# Swapping side chains in a minibinder against a GyrI-like protein

The target was a GyrI-like domain-containing protein from *Nocardia carnea*.

Target sequence: MVTEPAARSPEPHLLDVAEENLAVVHGRVSPDEIRTFFDTSFGRLAAVLDTQGANITGPALALYGTVDEQSMEITVGFPVGRRIRPEGEVEAGVLPAGRTARLLHHGSFDGLDQSWNRLHSWITDRGLAPAGTRWEVYVTEPNPHMDPAGLRTELNWSIAPH

Starting binder: SELEEAIRVLRLAEQGDYESALSALERLAKRISNESIKRLARRILRLLRRIIRSRNDRGDYYIEAFEYRMLNEFLEKFVERIRREVERRRR

Predicted starting complex, target first:
């Protein structure tokens, strides 16, 4: 019986997801480069997808890779209906198939770390092992005039096989 | 201790209290003797100042999730580095 509107982020859940094609841009990004990387990467994605006539099938997403004391690997992109042809910095990628733990984050981006920590605890409390792949899907398109409480970000973490 | 202070900086940033995190890290960084740890602290200070300016300037709240994520990752590495330095000194 689900009768309460969710003013807070709902509980995490498990699901099985299919492998999904991506069009992505990879970067190793220092703090000073973050805005430029984001802006130029989405511009390049838009141009290549338009040229190839590739269908975007869902919202923008990001994956985080390794971090050192100077920079972080960041991958941004879109799910697409078919494998794209690599072009310049735009590459084909995939989201992994398999069991995935998912949490829909409600609110501003500065709360994402708390939601990731909650998802991690939820996974380990159930005796599950998180795998190496996790990603954010930006369900809402933020703008400067919206209430940040209306932002929705889907957090996904692959679960290792039994 | 230096480790407790580093952990407090991380906690303040996790709570969104970036100005307190900045002030605490500025004070802690002055006491760090290891140059590579001090360089990491300076990178974190620059990122904190950028985040604070974005929140206070023009009402720009388009700080990307990446800036927040990167701050957290760098602070966790900073805490780890301080822990290892404190451990080294106790030997």

All structures and outcomes here were computed predictions, not laboratory measurements.

## Trial 1: I63L/F66S/M70F

Binder Ile63 had no steady contact, Phe66 lay against a target patch including Ile34, Phe38 and Tyr64, and Met70 touched target Ser30, Pro31 and Ile34. With these swaps, predicted affinity was neither gained nor lost, so the starting binder remained the current lead. Leu63 grazed target Phe109, Ser66 kept only Ile34 and Tyr64, and Phe70 added Val29, Ser71 and Met72. Gains and losses may have cancelled.

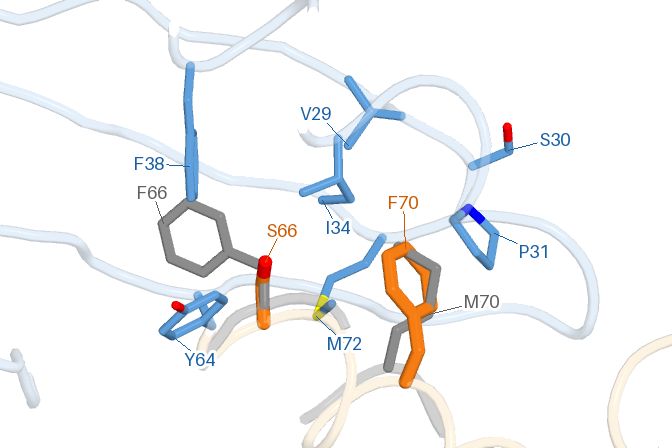
M70F and F66S near target Pro31, Ile34, Phe38 and Tyr64, with old side chains gray, new ones orange and target residues blue. The close-ups each come from a single predicted structure, whose polar contacts are dashed; a bond that most other predictions lack is treated as absent in the text.

## Trial 2: D60Q/E73D

Binder Asp60 brushed target Arg35, while Glu73 formed a salt bridge with target Arg134. For this binder, the pair was predicted to hinder binding and was dropped. Gln60 only skimmed target Pro148. Asp73 still touched target Val67 and Met72 but lost the bridge, probably because aspartate is one carbon shorter.

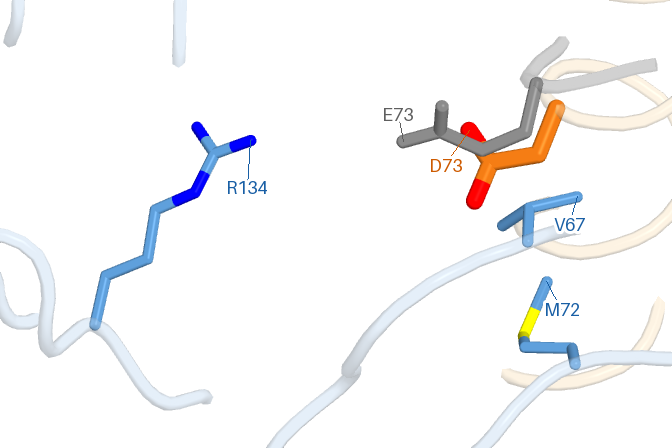
E73D with target Val67, Met72 and Arg134.

## Trial 3: K77I

Binder Lys77 rested on target Val67, Asp68 and Glu69 and hydrogen-bonded to the Val67 backbone. The swap made predicted binding stronger and produced the new lead. Ile77 touched the same residues without the hydrogen bond. A compact hydrophobic side chain may have covered Val67 at less cost than a flexible, charged one.

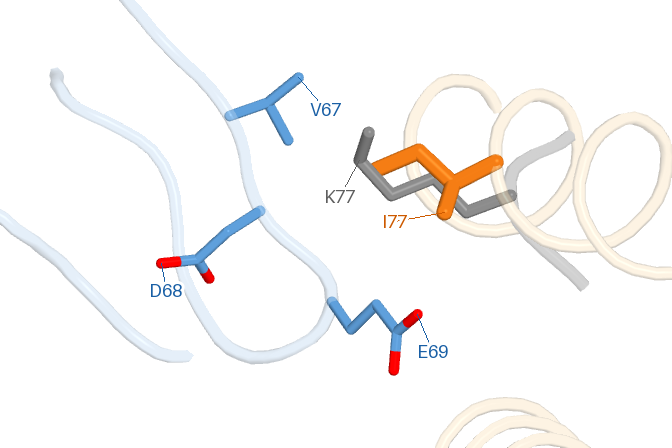
K77I with target Val67, Asp68 and Glu69.

## Trial 4: I63L/E64Y/R69F

In the current lead, Ile63 touched target Ile34, Arg35 and Phe38, and Glu64 had no stable partner. Binder Arg69 lay on target Tyr64 and Met72, near the like charge of Arg134. Predicted binding moved upward, and all three swaps were carried forward.

Leu63 just reached target Phe109. The binder's new Tyr64 packed against target Arg35 and Asp39, hydrogen-bonding to the latter. Phe69 sat among target Tyr64, Met72, Trp116 and Arg134. Added aromatic packing and relief of charge repulsion were both plausible causes, though no swap was tested alone.

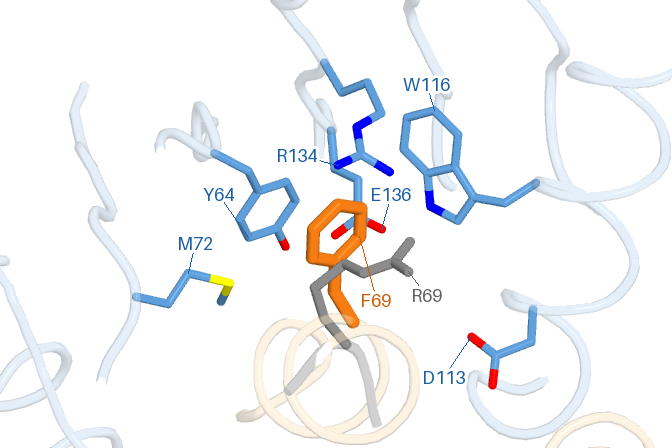
R69F among target Tyr64, Met72, Trp116 and Arg134.

## Trial 5: Y61S/Y64I/A65D

Binder Tyr61 grazed target Phe109 and Pro148, Tyr64 engaged target Arg35 and Asp39, and Ala65 nestled against target Phe109 and Tyr138. As a result of these swaps, much predicted affinity was lost, and the lead stood.

The binder shifted position. Ser61 made only light contact, and Ile64 moved to target Phe109. Asp65 hydrogen-bonded to target Tyr64 and Trp116 but approached the negative Glu136. That repulsion and the lost bond to Asp39 may both have contributed.

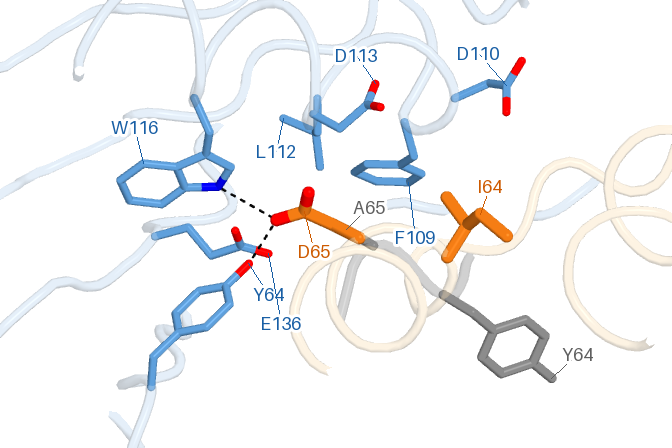
A65D and Y64I near target Phe109, Trp116 and Glu136, with the old binder superimposed on the new pose.

## Trial 6: R58Y/Y64Q/F69Q

Binder Arg58 had no lasting contact, whereas Tyr64 covered target Arg35 and Asp39, and Phe69 occupied the site by target Trp116. The combination was predicted to hinder binding greatly and was discarded. Tyr58 reached target Pro144, but Gln64 held no steady contact and Gln69 retained only target Tyr64. Glutamine apparently could not replace the rings' broad packing surfaces.

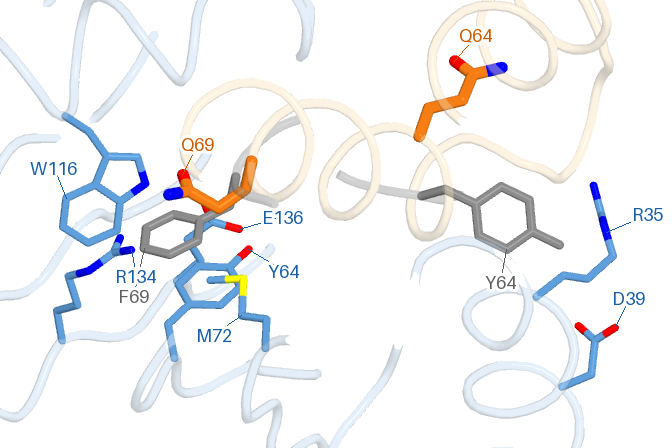
F69Q and Y64Q with target Arg35, Asp39, Tyr64 and Trp116.

## Trial 7: F69R/I77K

These swaps restored two starting residues, replacing binder Phe69 beside target Trp116 and Ile77 on target Val67 and Asp68. They made modelled binding much weaker and were not kept. Arg69 formed salt bridges with target Asp113 and Glu136, but left Trp116 and sat near the positive Arg134. Lys77 regained its backbone hydrogen bond. The extra polar bonds seemingly did not repay the loss of hydrophobic surface.

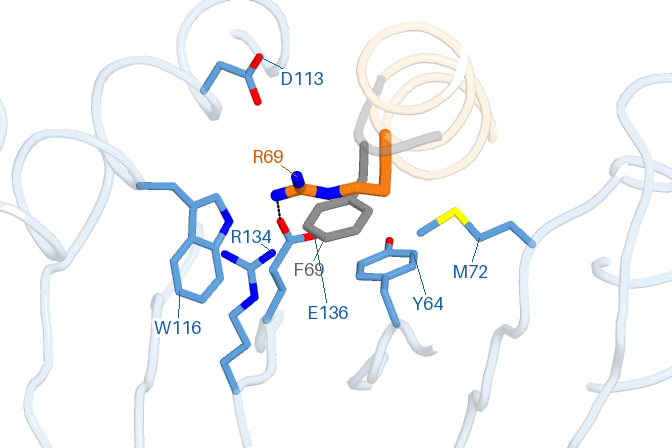
F69R with target Asp113, Trp116, Arg134 and Glu136.

## Trial 8: Y68W/F69H

Binder Tyr68 lay on target Phe109 and Asp110, and Phe69 on target Tyr64, Met72, Trp116 and Arg134. The predicted direction for binding was downward, leaving the lead unchanged. Trp68 traded target Phe109 for Asp113. His69 hydrogen-bonded to target Glu136 but lost Met72, Trp116 and Arg134, suggesting that a smaller, polar ring filled this site less well.

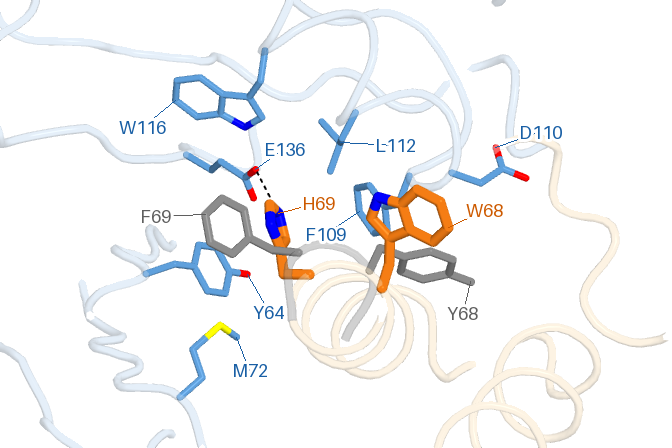
F69H and Y68W with target Phe109, Asp110, Trp116 and Glu136.

## Trial 9: R50A/F74G

Binder Arg50 hydrogen-bonded to the backbone of target Pro31 and leaned on Arg35. Binder Phe74 spanned target Pro31, Val67, Gln70 and Ser71. Predicted affinity fell sharply, and the pair was dropped. Neither new residue held a contact, and the binder settled into a different pose. Removing both long side chains probably cost an anchor, and glycine may also have loosened the helix.

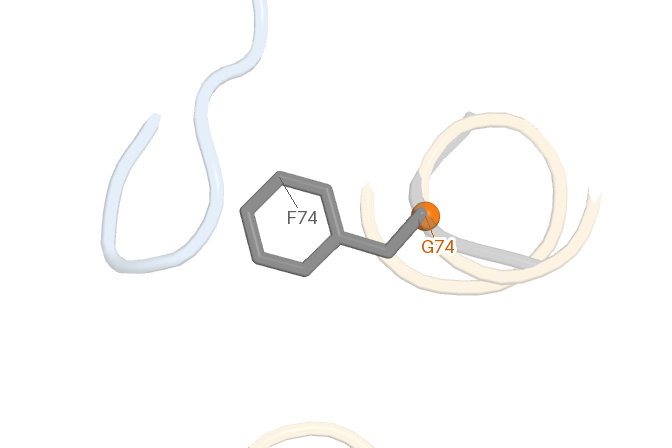
F74G, with the old binder superimposed on the new pose and no target residue near enough to draw.

## Trial 10: M70F

Binder Met70 touched target Val29, Ser30, Pro31, Ile34 and Met72. For this binder, the swap was predicted to be binding-neutral, so methionine stayed. Phe70 gave up Ser30 and Pro31 and reached target Ile74, apparently exchanging one patch of packing for another.

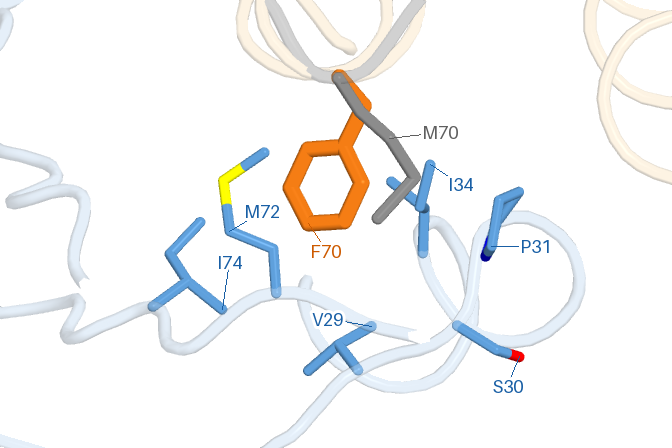
M70F with target Val29, Pro31, Ile34, Met72 and Ile74.

## Trial 11: R81F

Binder Arg81 lay against target Glu69 and formed a salt bridge with it. The swap made predicted binding essentially no different and was not adopted. Phe81 kept the contact without the charge pairing, suggesting that this bridge contributed little.

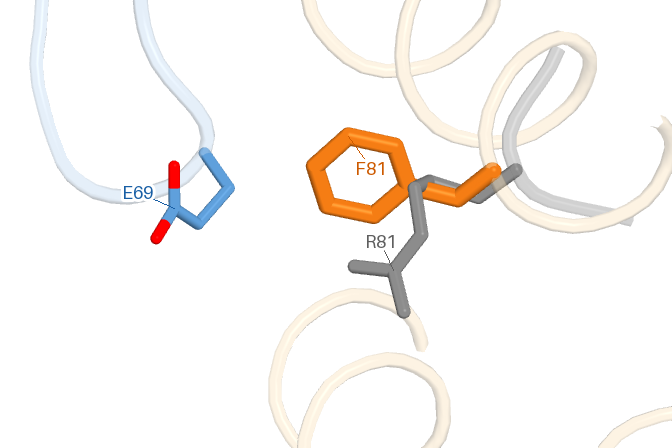
R81F beside target Glu69.

## Trial 12: Y61A/F66S

Binder Tyr61 skimmed target Phe109 and Pro148, while Phe66 pressed on target Ile34, Phe38 and Tyr64. Predicted binding went up, and this design became the current lead.

Ala61 still brushed target Phe109. Ser66 stayed against target Phe38 and Tyr64 and hydrogen-bonded to target Tyr64 and Tyr138. Its small hydroxyl side chain may have suited those tyrosines. F66S had lacked these bonds in trial 1, so any benefit probably depended on its neighbours, and Y61A could have shared the credit.

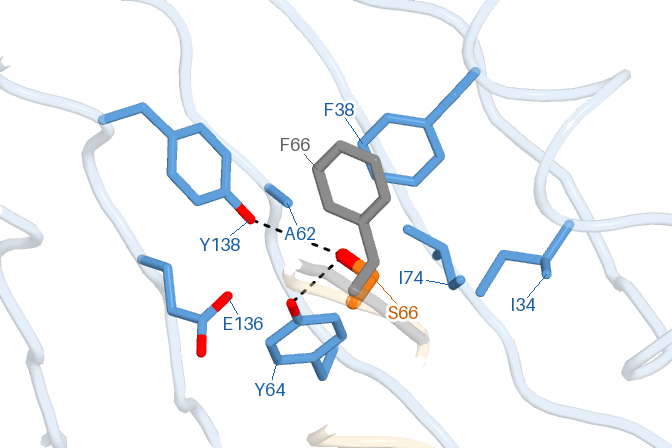
F66S with target Phe38, Tyr64 and Tyr138.

## Trial 13: R50L/Y68R/F69R

Binder Arg50 engaged target Pro31, Asp32 and Arg35, Tyr68 covered target Phe109 and Asp110, and Phe69 lay between target Met72 and Trp116. Predicted affinity was neither gained nor lost, and the lead was retained.

Leu50 touched only target Pro31. Arg68 formed salt bridges with target Asp113 and Glu136. Arg69 also paired with Asp113 and, unlike in trial 7, packed on Trp116, though it remained near Arg134. These interactions may have offset the missing rings.

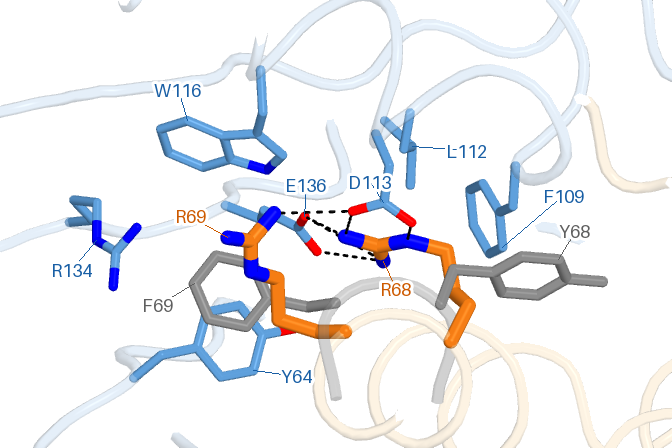
F69R and Y68R with target Asp113, Trp116, Arg134 and Glu136.

## Trial 14: M70F

This swap returned in the binder carrying Ala61 and Ser66, where Met70 still touched target Val29, Ser30, Pro31, Ile34 and Met72. Here it was predicted to hinder binding and was rejected. Phe70 kept those contacts and added target Ser71, but binder Ser66 lost its bond to target Tyr138, and binder Arg50 its bond to target Pro31. The rigid ring may have disturbed the surrounding fit.

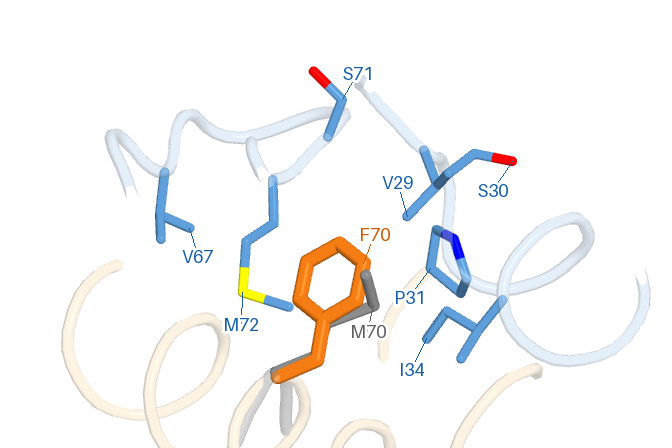
M70F with target Val29, Pro31, Ile34, Ser71 and Met72.

## Trial 15: S36E/M70F

Binder Ser36 lightly touched target Glu69, and Met70 occupied its patch around target Pro31 and Ile34. The pair made predicted binding weaker, so the lead stayed. Glu36 likewise only grazed Glu69. Phe70 again reached target Ser71, while binder Phe74 lost it. Competition between the rings was possible, but the contacts did not clearly explain the decline.

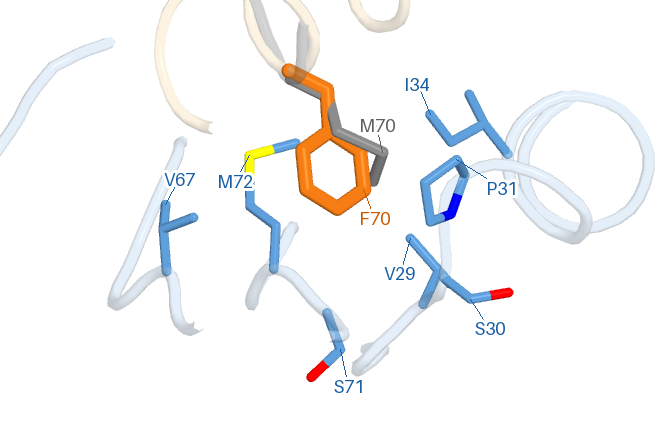
M70F near target Ser30, Pro31, Val67 and Ser71.

## What the predictions favored

The best design came from trial 12. It carried Y61A/I63L/E64Y/F66S/R69F/K77I and was predicted to bind far better than the start, with a confidently modelled interface.

Final binder: SELEEAIRVLRLAEQGDYESALSALERLAKRISNESIKRLARRILRLLRRIIRSRNDRGDAYLYASEYFMLNEFLEIFVERIRREVERRRR

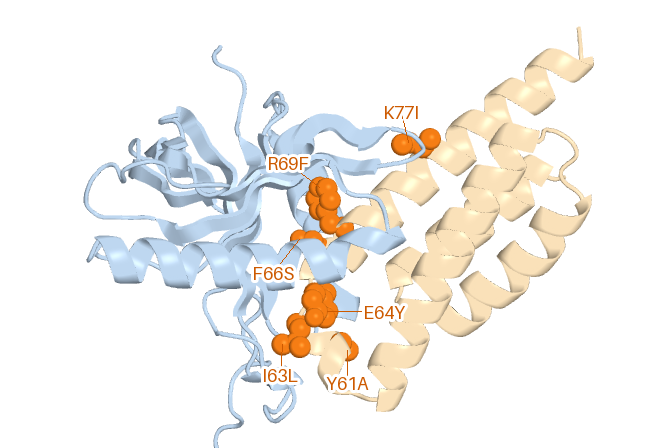
The final complex, with the target pale blue, the binder pale orange and side chains that differ from the start as orange spheres.

The binder's helix from Ala65 to Arg81 carried much of the interface. The predictions favored phenylalanine at 69 beside target Trp116, flexible methionine at 70 against target Ile34, and isoleucine at 77 on target Val67. Just before that helix, they favored tyrosine at 64 on target Arg35 and Asp39.

Evidence from combined swaps also supported a small residue at 65, serine at 66 alongside Ala61, glutamate at 73 to reach target Arg134, and a large ring at 74. Positions 50 and 81 appeared more tolerant.

The predictions argued against acid at 65, glycine at 74, phenylalanine at 70 in the final design, and glutamine or histidine at 69. Arginine at 69 matched the lead only alongside Leu50 and Arg68. Overall, well-fitted packing was favored over simply adding salt bridges or bulk.